Target, the protein component of ribonuclease P from Pseudomonadota: MKMNSPGDFTRVFRQGKRTGGGGLTILSVENSVGHPRLGLAIAKKHLKLASQRNRVKRIIRESFRQHQSALSNIDIVVLSRPDISQRDSSQLWAALERHWLTVVAQWQTS

Starting binder, a 63-residue minibinder: QLIPAEPPKSAEVERRIPFYLEKEKDGNDYTLYLMKDGRIYIFRDGKYYRISEKEFNRLLAEQ

Here is the predicted structure of the unmutated complex.
């Protein structure tokens, strides 16, 4: 199933709260559309091969898909960091799990 | 799409974000400058450029 992306990436970059680590930076901001949206910016400079970038994108999308109910009403952009080349798939999955918890906590209303 | 521009004044910058839509094998990262008044600058290859919100959103949607 195709994931929706934010229609307005500028808003996410301007207003987004940030969490980083494990080769990734995540920006997030609440939305009014009633479902989560995901955008990706995985740089060639950090992962030279298209297959490497596609593997990372696939892991991010699948992890996001698994957490959609917890991420409800949140727009997300995931950026690669320089050290992503040092991370294997298991490390990326673990980092994403931690990041989703942080994002939920950042936008949890009382 | 990108319009050459003078460097943005530091005091007018709201946010600076390393921005990774890579065009070069070992080149520079892009740096996104989000201005307090809504303008968007990109620093790439030692030069500054203006980009519209429409073009910036299109660029990201292509990822």
């Amino acid at each position: 199933m195709k994931m929706n992306s934010p229609g307005d990436f500028t808003r996410v970059f301007r207003q987004g709260k940030r969490t980083g680590g494990g080769g990734l930076t995540i920006l997030s901001v609440e939305n009014s559309v009633g479902h989560p949206r995901l955008g990706l910016a995985i740089a060639k400079k950090h992962l030279k091969l298209a297959s490497q970038r596609n593997r990372v994108k696939r892991i991010i999308r699948e992890s996001f898909r698994q957490h959609q109910s917890a991420l409800s009403n949140i727009d997300i952009v995931v950026l690669s960091r320089p050290d992503i080349s040092q991370r294997d798939s298991s490390q990326l999955w673990a980092a994403l799990e931690r990041h989703w918890l942080t994002v939920v906590a950042q936008w949890q209303t009382s | 799409q990108l319009i050459p521009a003078e460097p943005p004044k530091s005091a007018e910058v709201e946010r600076r974000i390393p921005f990774y839509l890579e065009k070069e094998k070992d080149g520079n990262d892009y740096t996104l400058y989000l201005m307090k008044d809504g303008r968007i600058y990109i620093f790439r290859d030692g030069k500054y450029y203006r980009i519209s919100e429409k073009e910036f959103n299109r660029l990201l949607a292509e990822q």

The target site includes a helix bearing F9, T10, F13 and R14, a strand running into the K44–K45 loop, and the helical residues R53, K57 and R61. All structures and outcomes here come from evaluating computer models, with nothing measured. Mutations always refer to the binder.

## Candidate 1: position 61

Problem: Is predicted binding impaired by A61→G?

Solution: Yes. A61, in the binder's helix, only grazes target F9, yet glycine leaves no reliable pose. Its flexibility may weaken the helix. Alanine stays.

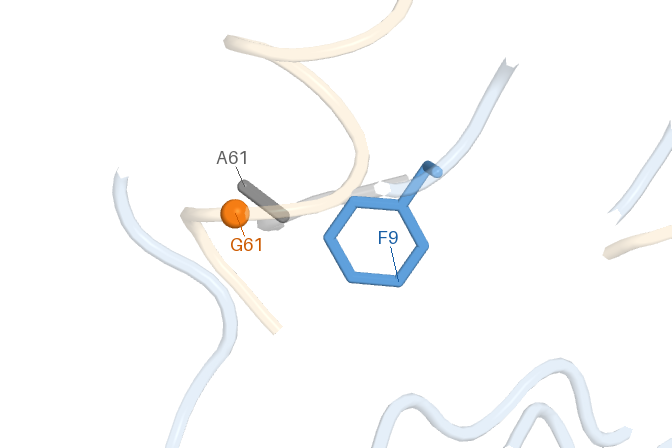
A61→G beside target F9, with the old side chain gray, the new orange and target residues blue. These views use one predicted model apiece and draw its polar contacts as dashes; only those that persist from model to model count as bonds in the text.

## Candidate 2: position 56

Problem: Does F56→Y gain or lose predicted affinity against the working design?

Solution: It loses affinity. Helical F56 rests on target F9, T10 and F13, while the tyrosine variant cannot be placed confidently. A hydroxyl probably suits this oily patch poorly.

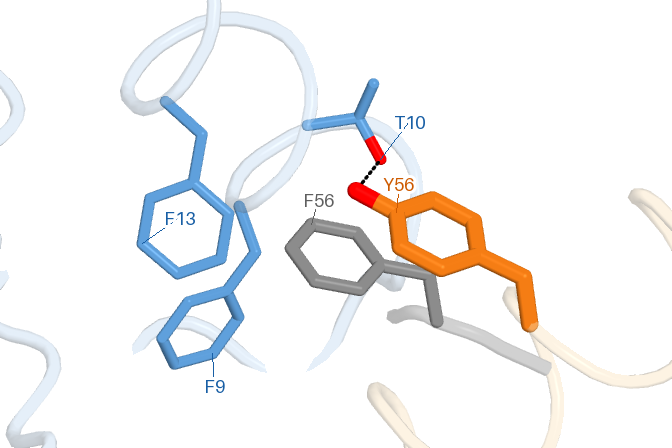
F56→Y with target F9, T10 and F13.

## Candidate 3: position 60

Problem: Up, down or flat: where does L60→M send modelled binding?

Solution: Up. Both side chains reach from the helix to target F9 and F13, but flexible methionine may fit the rings better. M60 joins the working design.

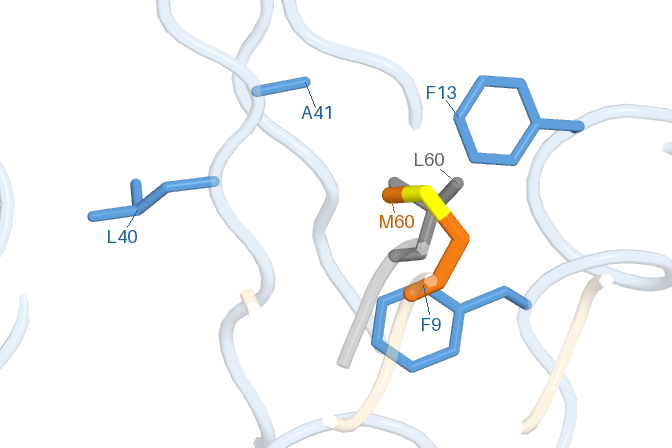
L60→M with target F9, F13, L40 and A41.

## Candidate 4: position 53

Problem: Is E53→Q expected to impair binding?

Solution: Yes, severely. Helical E53 lies against target T10, and glutamine yields no dependable pose. Their shapes are similar, suggesting that the negative charge matters near target R14.

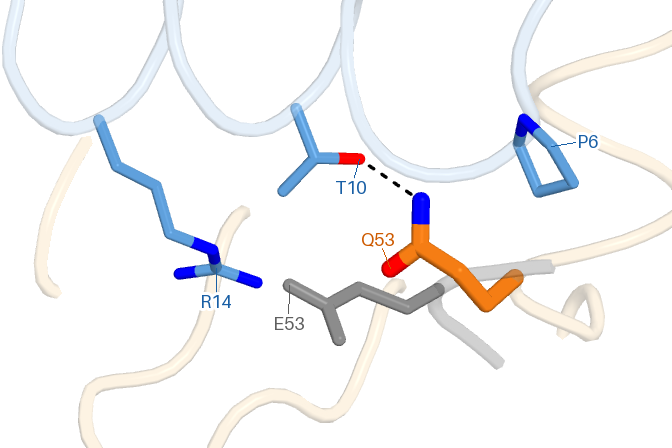
E53→Q with target P6, T10 and R14.

## Candidate 5: position 40

Problem: Does I40→L gain or lose computed affinity?

Solution: It gains, and is kept. Either residue, on the third strand, just brushes target T10 and R14, so the benefit may be indirect. The pose shifts: binder P18 meets target A43 and K45, and binder F19 meets target A41. Salt bridges from binder E14 and D29 disappear, as does binder R15's hydrogen bond to target G16.

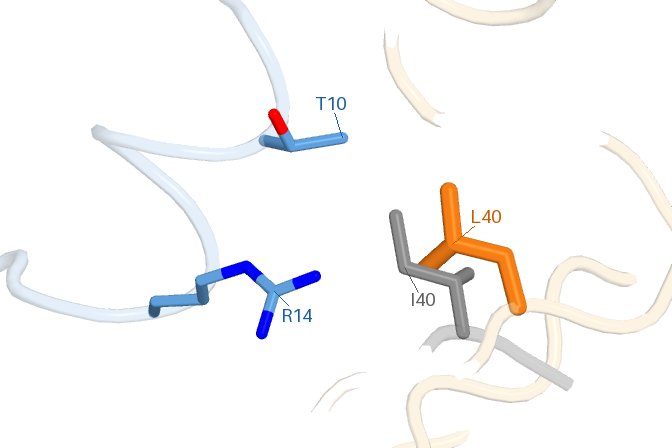
I40→L with target T10 and R14.

## Candidate 6: position 40

Problem: Is predicted binding up, down or flat with L40→Q?

Solution: Sharply down. Glutamine makes the same glancing contacts, but others rearrange: losses include binder Y20's backbone bond to target I42 and binder E53's salt bridge to target R14. A hydrophobic residue here may support the binder's fold.

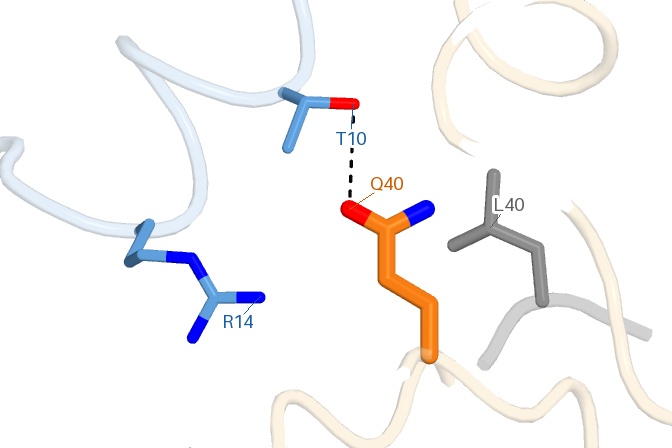
L40→Q with target T10 and R14.

## Candidate 7: positions 20 and 38

Problem: Do Y20→I and G38→D together impair modelled binding?

Solution: No, they enhance it, and both are kept. Loop residue 20 retains its backbone bond to target I42 and its packing on target K44 and R53. On the third strand, D38 adds packing and a salt bridge to glycine's backbone bond with target R14. That pairing could help, though neither mutation is tested alone.

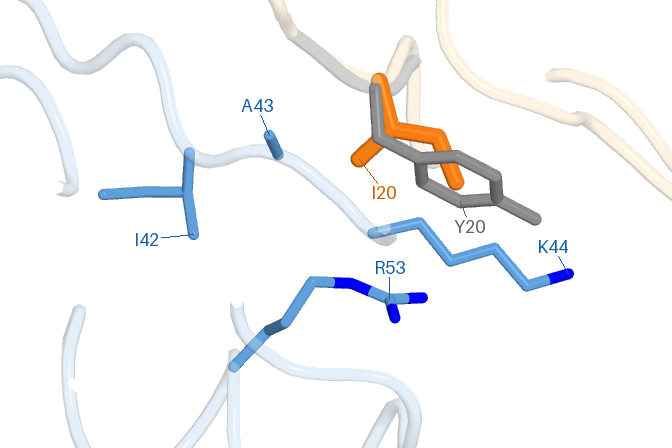
Y20→I with target I42, A43, K44 and R53.

## Candidate 8: position 53

Problem: Does E53→F gain or lose predicted affinity?

Solution: It loses heavily. The ring still touches target T10 but gives up glutamate's hydrogen bond there and its salt bridge to target R14. Binder D38's backbone bond to that arginine also goes. Packing alone seems insufficient.

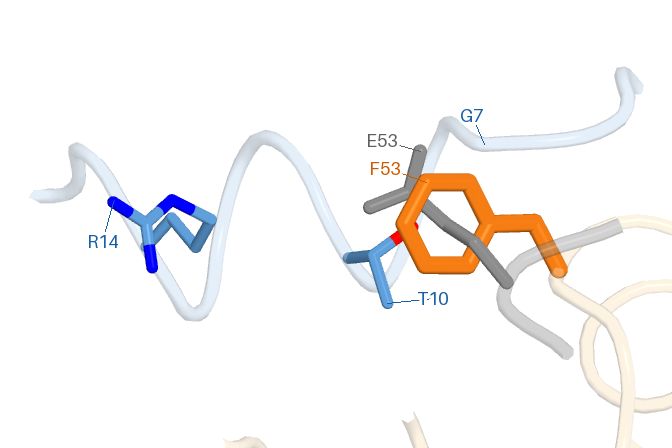
E53→F with target G7, T10 and R14.

## Candidate 9: positions 40, 56 and 63

Problem: Up, down or flat: what is predicted for L40→M, F56→Y and Q63→Y together?

Solution: Far down, with no credible pose. Previously, L40 skimmed target T10 and R14, F56 covered target T10 and F13, and terminal Q63 hydrogen-bonded to the backbone of target L40. F56→Y is already suspect, but blame cannot be apportioned.

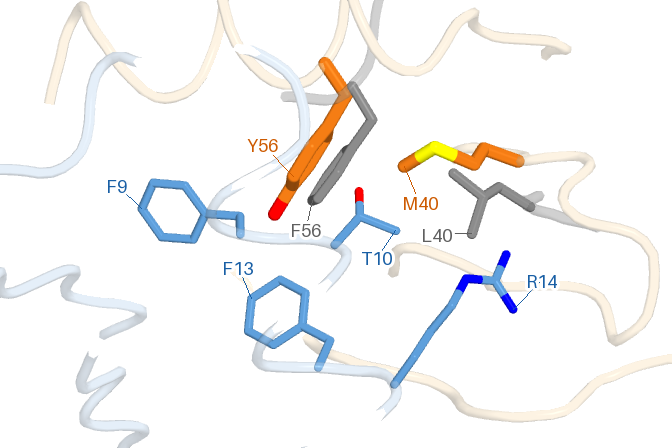
F56→Y and L40→M with target F9, T10, F13 and R14.

## Candidate 10: position 60

Problem: Is computed binding impaired by M60→Q?

Solution: Yes, greatly. Glutamine touches target F9 just as methionine does, so the contacts alone don't explain it. A polar amide is presumably a poorer partner for the ring.

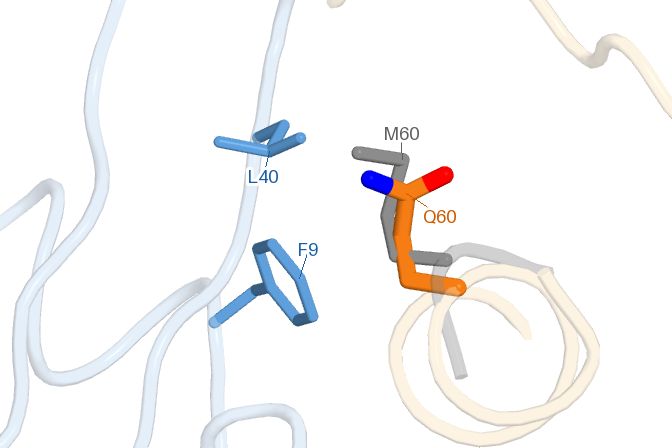
M60→Q with target F9 and L40.

## Candidate 11: positions 22 and 56

Problem: Does combining E22→R and F56→Y gain or lose modelled affinity?

Solution: It loses a great deal. Loop residue E22 forms salt bridges with target R53 and K57, while arginine finds no lasting partner. Y56 still packs on target T10 and F13. Charge repulsion is plausible, but the tyrosine may contribute too.

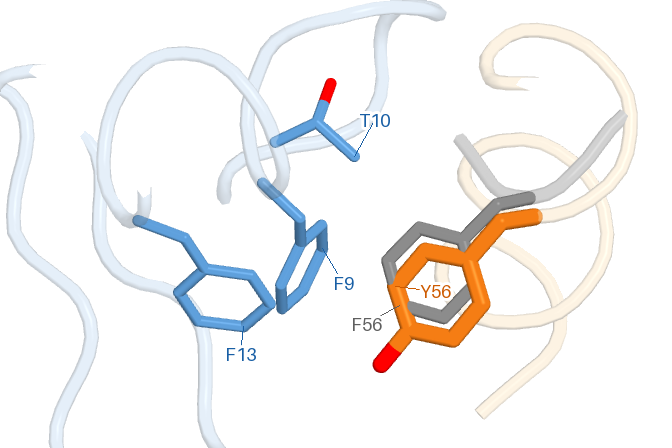
F56→Y with target F9, T10 and F13.

## Candidate 12: position 15

Problem: Does R15→P move predicted binding up, down or leave it flat?

Solution: Steeply down, leaving the pose uncertain. From the first strand, R15 hydrogen-bonds to target F13's backbone and leans on target L27. Proline cannot donate that bond and may distort the strand.

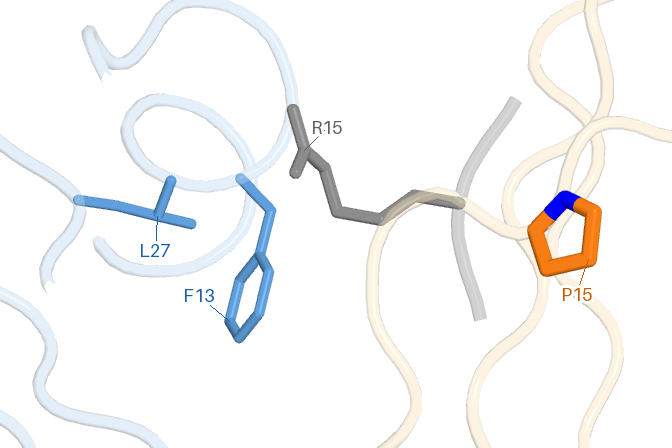
R15→P with target F13 and L27.

## Candidate 13: positions 19, 20 and 57

Problem: Is the combination of F19→W, I20→Q and N57→E expected to impair binding?

Solution: No, it enhances it, and all three carry forward. W19, on the first strand, keeps the packing on target A41. Q20 retains the backbone bond to target I42 and trades packing on target K44 for a hydrogen bond to target R53. Helical E57 preserves asparagine's bonds to target T10 and the F9–T10 backbone, though it puts like charge near target D8.

Elsewhere, binder E22 swaps its salt bridge from target R53 to R61, and binder D26 gains a backbone bond to target K44. No single mutation can claim the gain.

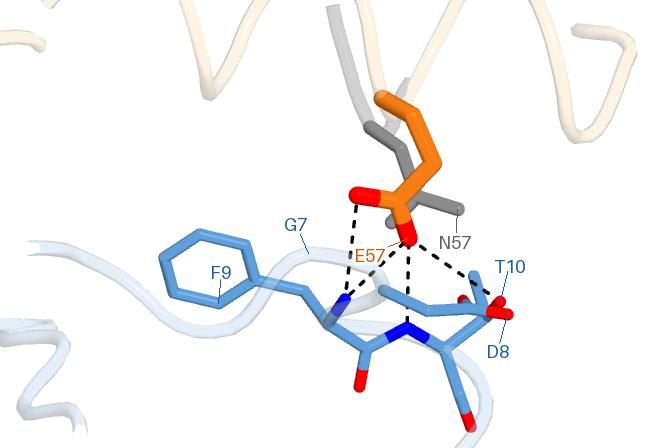
N57→E with target G7, D8, F9 and T10.

## Candidate 14: position 60

Problem: Does M60→G gain or lose computed affinity?

Solution: It loses badly, with no trustworthy pose. Glycine removes the side chain covering target F9 and may also loosen the helix.

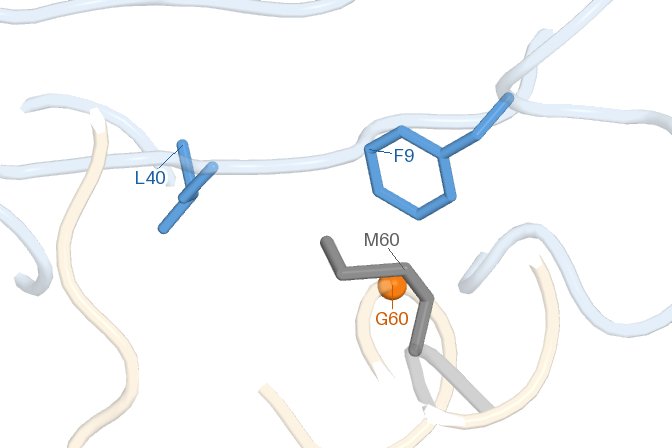
M60→G with target F9 and L40.

## Candidate 15: position 20

Problem: Up, down or flat: how does modelled binding respond to Q20→L?

Solution: Far down, without a convincing pose. Leucine cannot reproduce glutamine's hydrogen bond to target R53. Yet isoleucine served earlier without it, so shape or the changed surroundings may also matter.

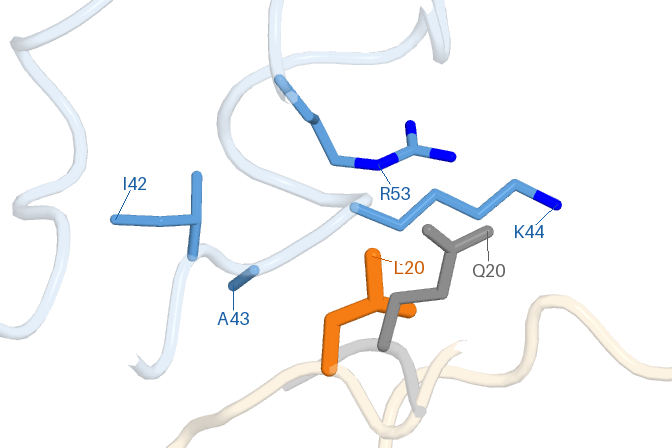
Q20→L with target I42, A43, K44 and R53.

## Candidate 16: position 63

Problem: Is predicted binding impaired by Q63→Y alone?

Solution: Yes, strongly, and the pose becomes unreliable. Glutamine hydrogen-bonds to the backbone of target L40, which a bulky ring may be unable to approach in the same way.

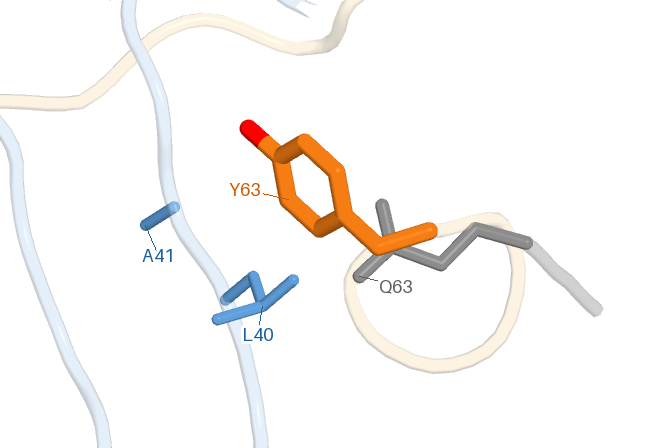
Q63→Y with target L40 and A41.

## Candidate 17: position 17

Problem: Does I17→Y gain or lose expected affinity?

Solution: It loses substantially. I17 packs from the first strand onto target F13, whereas the tyrosine variant has no well-defined pose. The larger side chain probably crowds this spot.

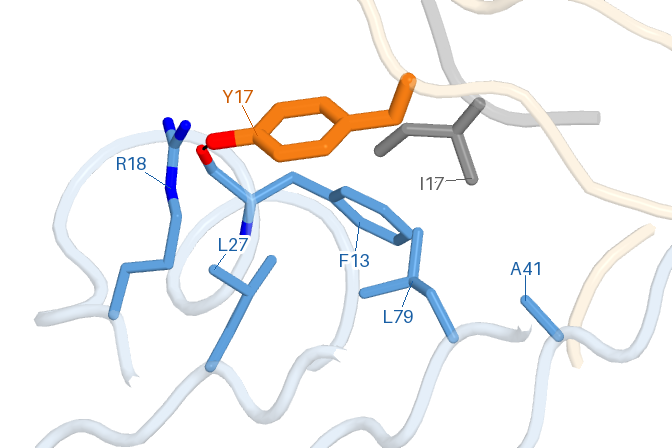
I17→Y with target F13, R18, L27, A41 and L79.

## Candidate 18: positions 38, 53 and 57

Problem: Is predicted binding up, down or flat with D38→T, E53→D and E57→D?

Solution: About flat, so the working design stands. T38 keeps its backbone bond and packing with target R14 but loses the salt bridge. D53 retains its own bridge to that arginine while dropping the hydrogen bond to target T10. D57 still bonds to the target's F9–T10 backbone. Both shorter acids avoid the close approach to target D8, perhaps offsetting the losses.

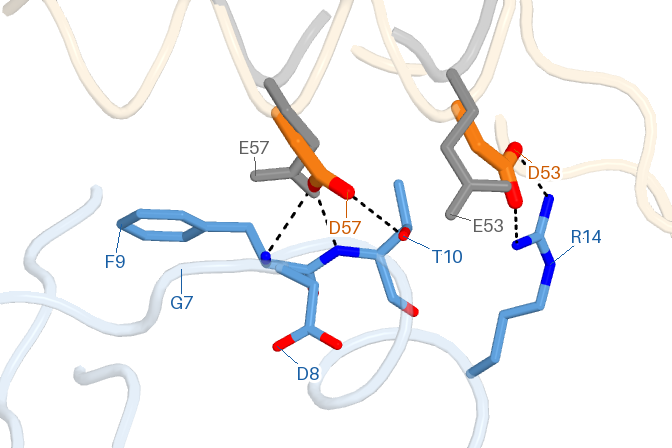
E57→D and E53→D with target G7, D8, F9, T10 and R14.

## Candidate 19: position 29

Problem: Does D29→S impair computed binding?

Solution: Yes, markedly, and no firm pose emerges. Loop residue D29 packs on target A43 and K44 and hydrogen-bonds to the K44–K45 backbone. Serine, shorter and neutral, probably cannot hold that loop as well.

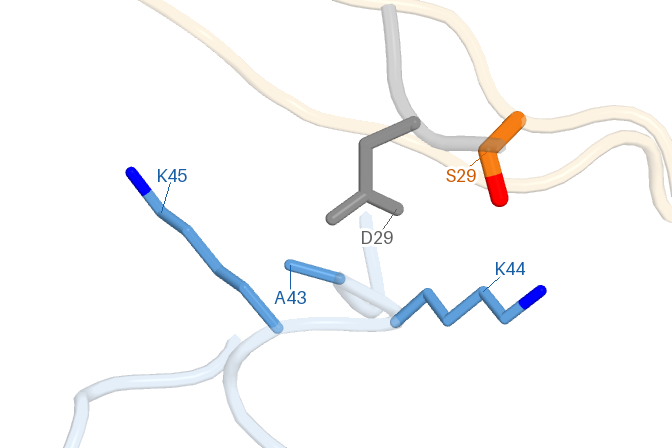
D29→S with target A43, K44 and K45.

## What the target wants

The best design is candidate 13, predicted to bind far better than the start, with a confidently modelled interface.

Final sequence: QLIPAEPPKSAEVERRIPWQLEKEKDGNDYTLYLMKDDRLYIFRDGKYYRISEKEFERLMAEQ

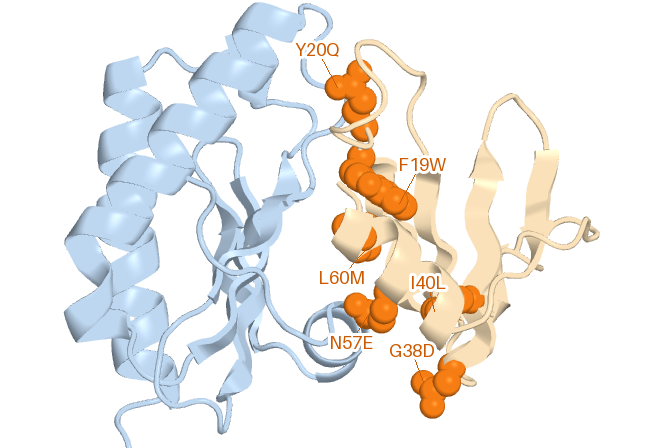
The final complex, with the target pale blue, the binder pale orange and changed side chains as orange spheres.

The predictions favor hydrophobic cover for target F9 and F13, supplied by binder I17, L32, L34, F56 and M60, with binder L40 at the margin. They also favor acids facing the target's basic residues: binder position 53 at target R14, D29 at the target's K44–K45 loop, and probably E22 at target K57 and R61. Binder D38's charge appears more negotiable.

Hydrogen bonds to the target's backbone complete the modelled interface, through binder R15, Q20, E57 and Q63. The predictions argue against glycine at binder positions 60 and 61, proline at 15, glutamine at 40 or 60, tyrosine at 17, 56 or 63, leucine at 20, and removing the charge at 29 or 53.